# Stepwise substitution of a nanobody against a cupin-domain protein

## Target, site and starting point

The target is a cupin 2 conserved barrel domain-containing protein from Pseudonocardiaceae. Cupins are built around a small barrel of β-strands.

Every binding outcome in this document is a computational prediction, not an experimental measurement, and the structures are computed too.

Target sequence: MFERHGFVFHPHASPSNGGSTQIALWTVEVPADAESERHQVDKEEVFHVLEGSVTINDVAAGAGDTVVVPPHLEFQLVGGPAKVLVATSVGITGLVGDQRITPPWAV

The binder is a nanobody, a single antibody domain that meets its target mainly through three loops, CDR1, CDR2 and CDR3. Residues in both chains are numbered sequentially along the sequences shown.

Starting binder sequence: QVQLVESGGGLVRTGGSLRLSCAASGSIPKRPSMKWYRQAPGLQREWIATIGRRGRATYASSVEGRFTGSRENEETVYLYLNNLEPEDTAVYYCEVYSFKERRSYWGQGTQVTVSS

Structure prediction before any mutation:
């Protein structure tokens, strides 16, 4: 598992987790009253809420809801507590300000 | 509901410059994040820039260093195209994604043609 700013990431599928070559899948635990970094990614991300609730760019999502974040669009996760399943394409790269980040839970 | 209007396209010579603009109107949050795409004949639409709510711009590698994006105000963004080359010939589109409606809104596009 990995941790970033109080968010906890549990990888389920990636090149280093079960040899997935196209799809990366993880669960993120969103702490109560969390605010993620505002960032964008270069591939589409699908957020499916398993437990609790979060807000993604003013869209509230609770258990069973799905939010799609298009590539190249800045977003922020707000709220929690929640457990969220995230799916995306292998090779996803994030951008926070000018800093390019390769998420370790997706490699 | 949401309308996007691009303008500023035209015919320029290689090495020339243009300023494109995109104005958003309708039922949309102020200062929407606005993306620029282009589509050359026979090719897929290509993302080229995103201008964020606060005016920060990010670019595709194919245009970085030559194109500059900025936000004019709550409804309007610009894309400055510099050092244009014939391969930049395309219809340029702006796009806004609505999380609430789960859909993209596109302008009609503005043609940029770069002659040798």
């Amino acid at each position: 598992m990995f941790e970033r700013h109080g968010f906890v990431f549990h990888p389920h599928a990636s090149p280093s987790n079960g040899g997935s070559t196209q799809i990366a899948l993880w669960t993120v635990e969103v702490p109560a009253d969390a605010e993620s970094e505002r960032h964008q990614v270069d591939k589409e991300e699908v957020f499916h809420v398993l437990e609790g609730s979060v807000t993604i760019n003013d869209v509230a999502a609770g258990a069973g809801d799905t939010v799609v974040v298009p590539p190249h669009l800045e977003f922020q996760l707000v709220g929690g507590p929640a457990k969220v399943l995230v799916a995306t394409s292998v090779g996803i790269t994030g951008l926070v300000g000018d800093q390019r980040i390769t998420p370790p839970w997706a490699v | 509901q949401v309308q996007l209007v691009e303008s500023g396209g035209g015919l320029v010579r290689t090495g020339g410059s243009l300023r494109l603009s995109c104005a958003a109107s309708g039922s949309i949050p102020k200062r929407p994040s606005m993306k620029w795409y282009r589509q050359a004949p026979g090719l897929q639409r290509e993302w080229i820039a995103t201008i964020g709510r606060r005016g920060r711009a990010t670019y595709a590698s194919s245009v970085e260093g030559r194109f500059t994006g900025s936000r004019e105000n709550e409804e309007t963004v610009y894309l400055y195209l510099n050092n244009l080359e014939p391969e930049d010939t395309a219809v340029y589109y702006c796009e806004v994604y609505s999380f609430k409606e789960r859909r993209s809104y596109w302008g009609q596009g503005t043609q940029v043609t770069v002659s040798s």

The site combines a target loop, P70 to L73, with neighboring strand residues such as Q40, V59, V69 and L95. Much of it is greasy, but the loop also exposes backbone that can take part in hydrogen bonds. In the starting model, binder F99 (CDR3) lies against target N57, V59, V69, P70 and L73, and binder Y97 (CDR3) against P70 and L73. Binder K35 (CDR1) hydrogen-bonds to the backbone of P71 and touches H72, which also meets the framework residue W47. In CDR2, T50 hydrogen-bonds to the backbone of H72, T58 to Q40, and R56 forms a salt bridge with D98. Binder R102 (CDR3) hydrogen-bonds to the backbone of T66.

Each step below is compared with the working design, meaning the best one so far.

## Step 1: T50→E and F99→R

Our model suggests that T50→E and F99→R, made together, severely hinder recognition of the target, so the starting design remains the working design. T50 supplies the CDR2 hydrogen bond to the backbone of target H72, while F99 covers the greasy patch from N57 to L73. With both replaced, the model finds no dependable placement for either new side chain. A likely reason is that both substitutions bring charge, and arginine in particular suits a greasy patch poorly. The pair does not show which change costs more.

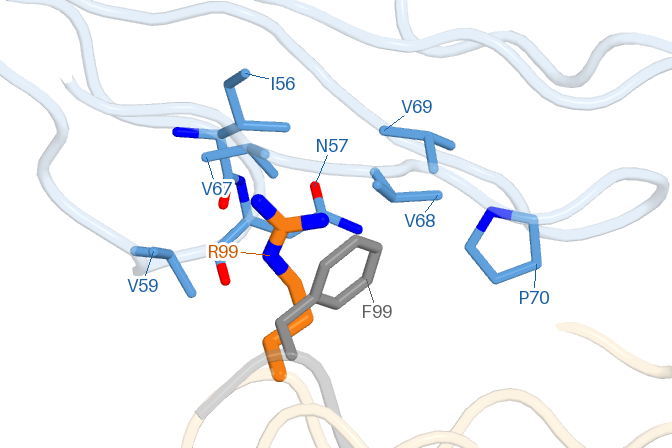
Close-up of F99→R laid onto the earlier design's pose, with the old side chain in gray, the new one in orange and target residues I56, N57, V59, V67, V68, V69 and P70 in blue. Only one of the repeated predictions is pictured each time, with dashes for its possible hydrogen bonds; the description keeps to bonds found in a majority of the models.

## Step 2: F99→W

If F99→W is engineered into this binder, the target is predicted to find it a far tighter partner, and W99 enters the working design. The phenylalanine in CDR3 already touches target N57, V59, V69, P70 and L73. Tryptophan keeps all of these contacts and adds F75. The larger aromatic surface probably fills this mostly greasy patch more completely. As the only change, it can be given the credit for the predicted gain.

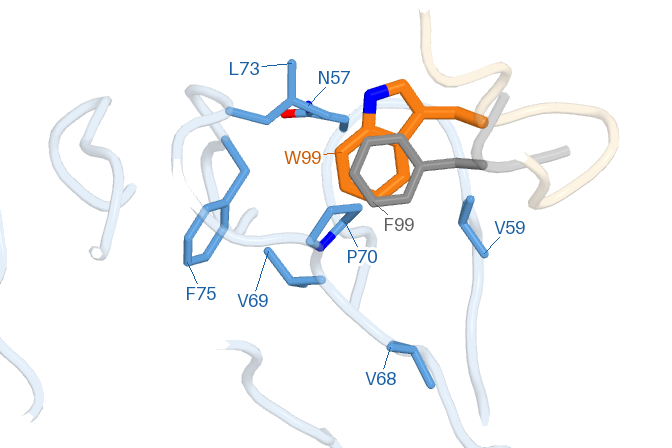
Close-up of F99→W with target residues N57, V59, V68, V69, P70, L73 and F75.

## Step 3: Y97→H and R102→K

Flagging Y97→H with R102→K: probably far looser than the working design, by the model's estimate, so neither is kept. Both positions are in CDR3. Y97 rests on target P70 and L73, and R102 hydrogen-bonds to the backbone of T66. Neither replacement receives a trustworthy position. Histidine is smaller and more polar than tyrosine, which may weaken its hold on P70 and L73. Lysine keeps the positive charge at 102, but the pairing hides its separate effect.

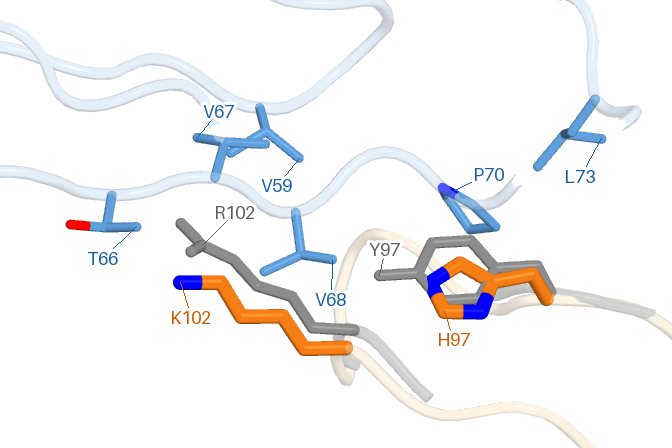
Close-up of Y97→H and R102→K laid onto the earlier design's pose, with target residues V59, T66, V67, V68, P70 and L73.

## Step 4: S33→G and K35→G

If S33→G and K35→G are made, the binder is expected to bind the target much worse, and the working design stands. Both residues are in CDR1. S33 makes only slight contact with target L73, whereas K35 hydrogen-bonds to the backbone of P71 and touches H72. Glycine has no side chain with which to replace these contacts, and the modelled interface can no longer be trusted. The loss of K35's contacts seems the likelier cause, though the pair cannot prove it.

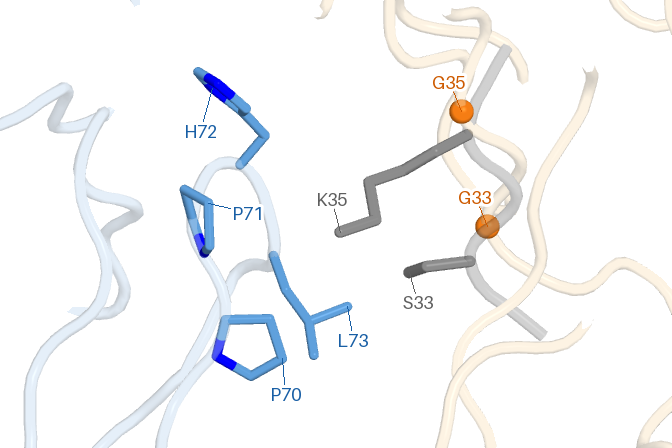
Close-up of K35→G and S33→G with target residues P70, P71, H72 and L73.

## Step 5: Y97→L and R102→G

Our model suggests that Y97→L plus R102→G strongly hinders recognition of the target, and the pair is set aside. Before the change, Y97 covers target P70 and L73 while R102 bonds to the backbone of T66. Afterward, neither position has a reliable predicted contact. Leucine is greasy but not aromatic, so the lost ring may matter here. Glycine also removes the whole arginine side chain, and the two effects cannot be separated.

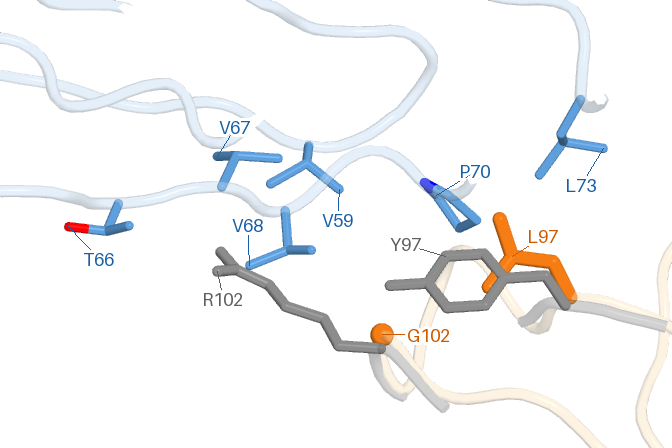
Close-up of Y97→L and R102→G laid onto the earlier design's pose, with target residues V59, T66, V67, V68, P70 and L73.

## Step 6: Y97→K and R102→P

If Y97→K and R102→P are engineered into this binder, the target is predicted to find it a far looser partner, and the working design is unchanged. The same two CDR3 contacts are at stake: Y97 against target P70 and L73, and R102 with the backbone of T66. The model gives no firm position for K97 or P102. Lysine puts a charge where an aromatic ring had met a proline and a leucine, a plausible source of trouble. Proline's share remains unknown.

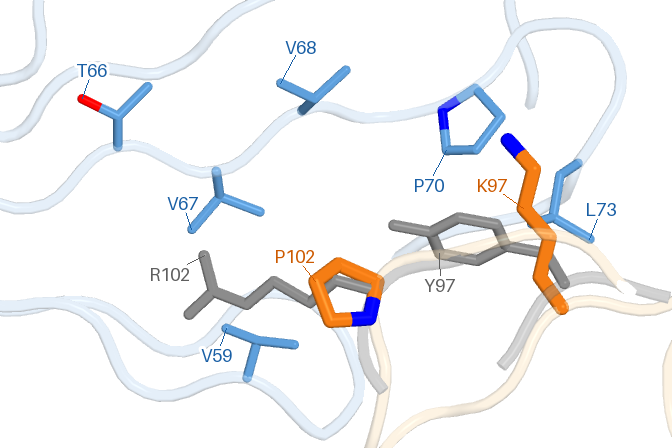
Close-up of Y97→K and R102→P laid onto the earlier design's pose, with target residues V59, T66, V67, V68, P70 and L73.

## Step 7: T50→A

Flagging T50→A: probably far looser than the working design, according to the prediction, so T50 stays. This CDR2 threonine hydrogen-bonds through its side chain to the backbone of target H72. Alanine is similarly small but cannot form that side-chain bond, and the model no longer places the residue with confidence. Because this is a single substitution, the predicted loss belongs to position 50 itself. The missing hydrogen bond is the simplest explanation.

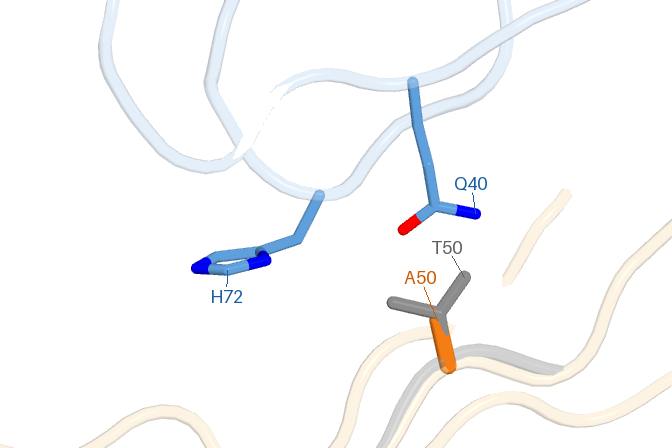
Close-up of T50→A laid onto the earlier design's pose, with target residues Q40 and H72.

## Step 8: T50→L and R102→F

If T50→L and R102→F are made, the binder is expected to bind the target much worse, and neither is carried forward. T50 bonds to the backbone of target H72, and R102 to the backbone of T66. Leucine and phenylalanine have no polar side-chain group to restore either bond, and neither gets a dependable placement. That shared loss of polarity may explain the result, but the pair does not divide the blame.

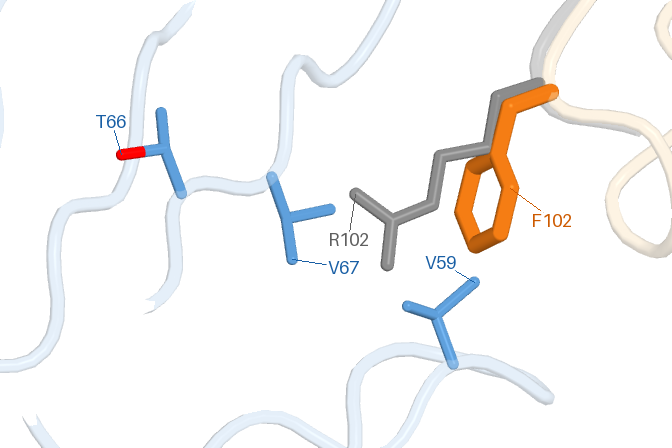
Close-up of R102→F laid onto the earlier design's pose, with target residues V59, T66 and V67.

## Step 9: K30→R and W99→F

Our model suggests that K30→R with W99→F severely hinders recognition of the target, so W99 is retained. K30, in CDR1, has no steady target contact before or after its change to arginine. At position 99, phenylalanine still touches target N57, V59, V69, P70 and L73 and gains V67, but loses F75. The smaller aromatic surface is a reasonable suspect, although K30→R is not tested alone.

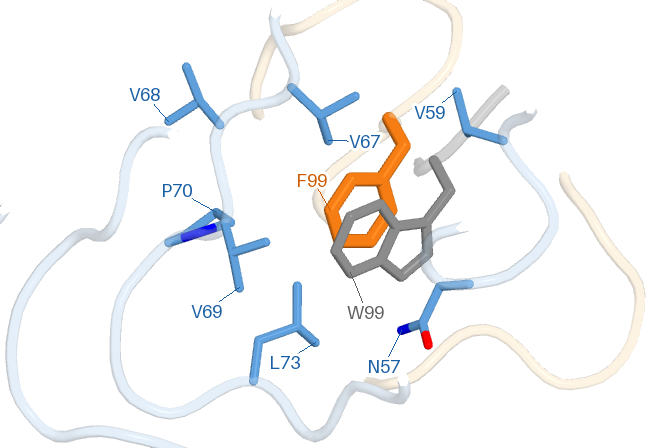
Close-up of W99→F with target residues N57, V59, V67, V68, V69, P70 and L73.

## Step 10: R56→Y and W99→F

If R56→Y and W99→F are engineered into this binder, the target is predicted to find it a far looser partner, and both original residues stay. In the working design, CDR2 residue R56 forms a salt bridge with target D98, while W99 covers the patch from N57 to F75. Tyrosine cannot replace the arginine's positive charge, and phenylalanine offers less surface than tryptophan. Either loss could contribute. The model supplies no reliable contacts for the new pair.

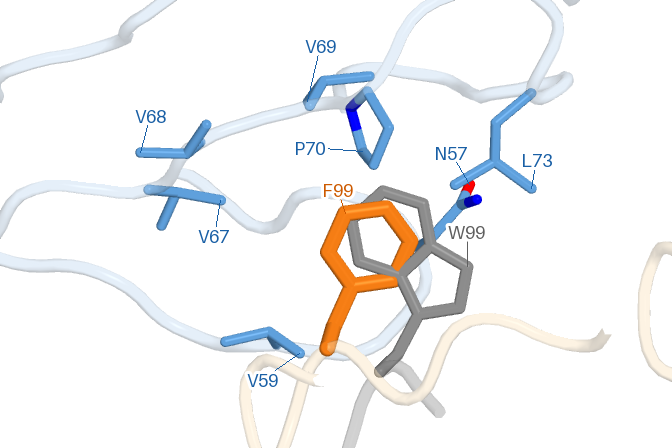
Close-up of W99→F with target residues N57, V59, V67, V68, V69, P70 and L73.

## Step 11: W99→Y

Flagging W99→Y: probably far looser than the working design, in the model's view, so W99 remains. This single CDR3 substitution replaces the residue that touches target N57, V59, V69, P70, L73 and F75. Tyrosine is aromatic, but it is smaller than tryptophan and carries a polar hydroxyl. Either feature may suit this largely greasy patch less well. No dependable pose shows which contacts would survive.

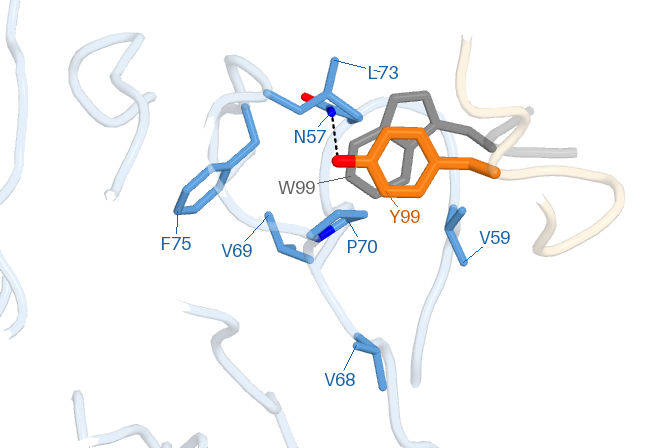
Close-up of W99→Y with target residues N57, V59, V68, V69, P70, L73 and F75.

## Step 12: K35→R and Y97→W

If K35→R and Y97→W are made, the binder is expected to bind the target better, and both enter the working design. In CDR1, R35 keeps the hydrogen bond to the backbone of target P71 and the contact with H72, and adds L73. In CDR3, W97 meets the same two residues as the tyrosine did, P70 and L73. Larger side chains that preserve the existing contacts may account for the gain, but the pair does not show how much each contributes.

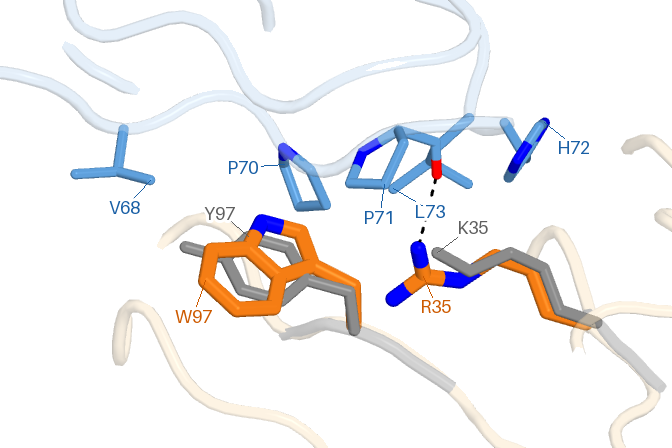
Close-up of K35→R and Y97→W with target residues V68, P70, P71, H72 and L73.

## Step 13: R35→G

Our model suggests that R35→G strongly hinders recognition of the target, so R35 stays. The arginine's bond to the backbone of target P71 disappears, as do its contacts with H72 and L73. Contacts elsewhere go too: R56 no longer reaches G97, and T58 loses its hydrogen bond to Q40. Removing the whole side chain probably takes away an important hold on the loop. Here the substitution is tested alone.

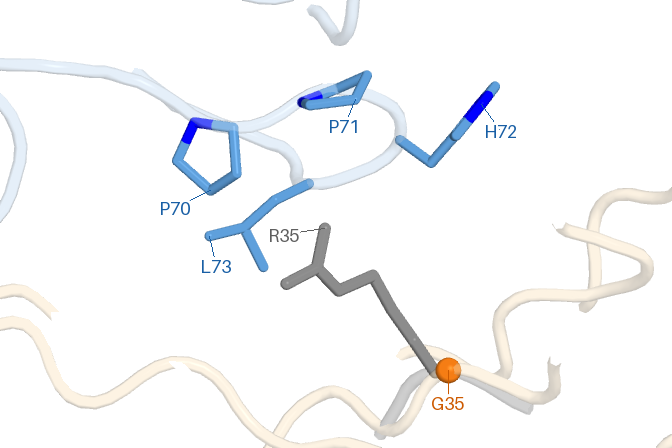
Close-up of R35→G with target residues P70, P71, H72 and L73.

## Step 14: R35→Q

If R35→Q is engineered into this binder, the target is predicted to find it a looser partner, and the arginine is kept. Glutamine still touches target L73 but loses the bond to the backbone of P71 and the contact with H72. Three other contacts also vanish: R56 with the backbone of G97, W99 with F75, and R102 with the backbone of T66. Glutamine is polar but shorter and uncharged, which may leave it a poor substitute for arginine.

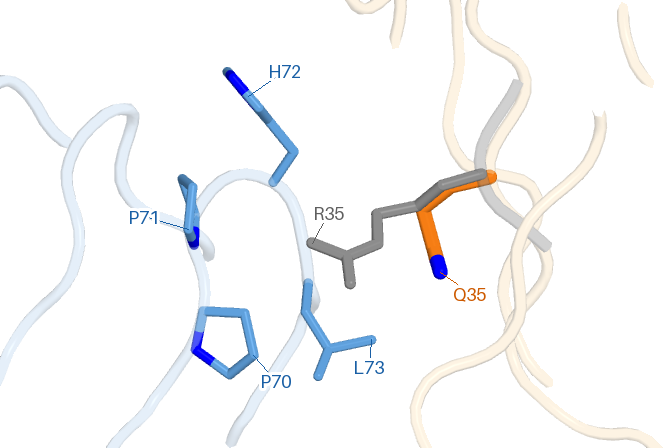
Close-up of R35→Q with target residues P70, P71, H72 and L73.

## Step 15: K100→R and R102→A

Flagging K100→R with R102→A: probably tighter than the working design, by prediction, so both are carried forward. K100, in CDR3, has no steady target contact, and R100 gains only a slight one with V59. A102 gives up the hydrogen bond to the backbone of target T66, and W99 loses its contact with V59. On contacts alone this looks like a net loss, so the listed interactions do not explain the predicted gain.

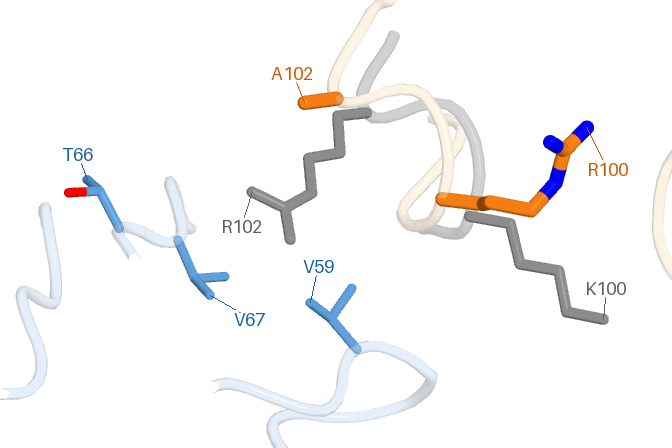
Close-up of R102→A and K100→R with target residues V59, T66 and V67.

## Step 16: R56→H and T58→E

If R56→H and T58→E are made, the binder is expected to bind the target worse, and neither is adopted. Both positions are in CDR2. R56 now makes only a faint contact with target G97, and H56 has no steady one. T58 hydrogen-bonds to Q40 and touches L95; E58 keeps L95 but loses the bond. That lost bond, or the new negative charge, may explain the decline, though R56→H could also play a part.

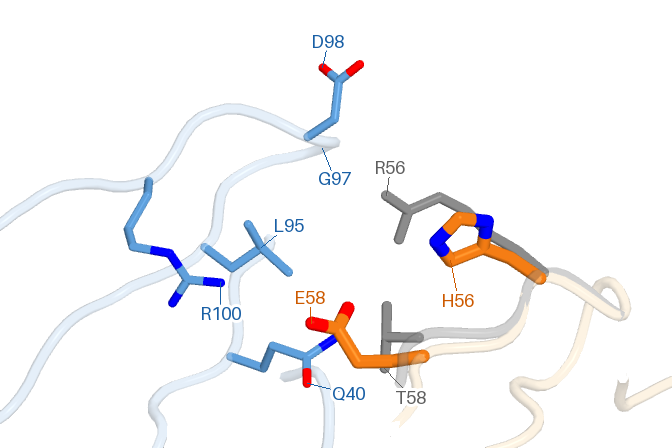
Close-up of T58→E and R56→H with target residues Q40, L95, G97, D98 and R100.

## The resulting design

The best design is therefore the one reached at step 15. It carries K35→R, Y97→W, F99→W, K100→R and R102→A, and is predicted to bind far better than the starting nanobody.

Final binder sequence: QVQLVESGGGLVRTGGSLRLSCAASGSIPKRPSMRWYRQAPGLQREWIATIGRRGRATYASSVEGRFTGSRENEETVYLYLNNLEPEDTAVYYCEVWSWREARSYWGQGTQVTVSS

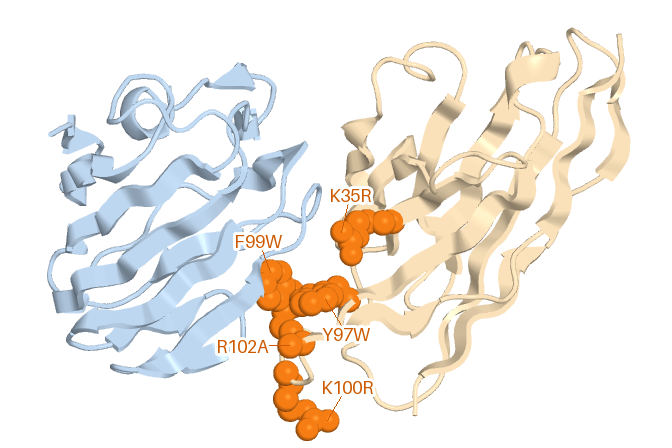
The whole final complex, with the target in pale blue, the binder in pale orange and the side chains that differ from the start shown as orange spheres.

## What this target wants from a binder

The predictions favor a broad aromatic surface in CDR3 against the greasy patch around target V69, P70, L73 and F75. Position 99 gives the clearest lesson: tryptophan is strongly preferred to phenylalanine and tyrosine, and a charged arginine there fares badly in a paired test. Position 97 also appears to want a large aromatic. Tryptophan does well there alongside K35→R, while histidine, leucine and lysine all appear in failing pairs, so the evidence is less direct.

Beside that surface, the loop from P71 to H72 favors side chains that can hydrogen-bond to its backbone. At position 35, a long, positively charged residue is preferred: arginine serves well, while glutamine and especially glycine weaken predicted binding. At position 50, the small, polar threonine is the safest choice. Alanine alone is costly, and glutamate and leucine both fail in pairs. T58 is worth keeping for its contacts with Q40 and L95, though its only test also changes R56.

Position 102 calls for caution. Lysine, glycine, proline and phenylalanine all appear in failing pairs, yet alanine belongs to a successful one. The bond to the backbone of T66 therefore seems dispensable, at least alongside K100→R. For this site, the predictions favor keeping W99 and the polar holds at positions 35 and 50, and avoiding charge or lost aromatic surface at the center of the patch.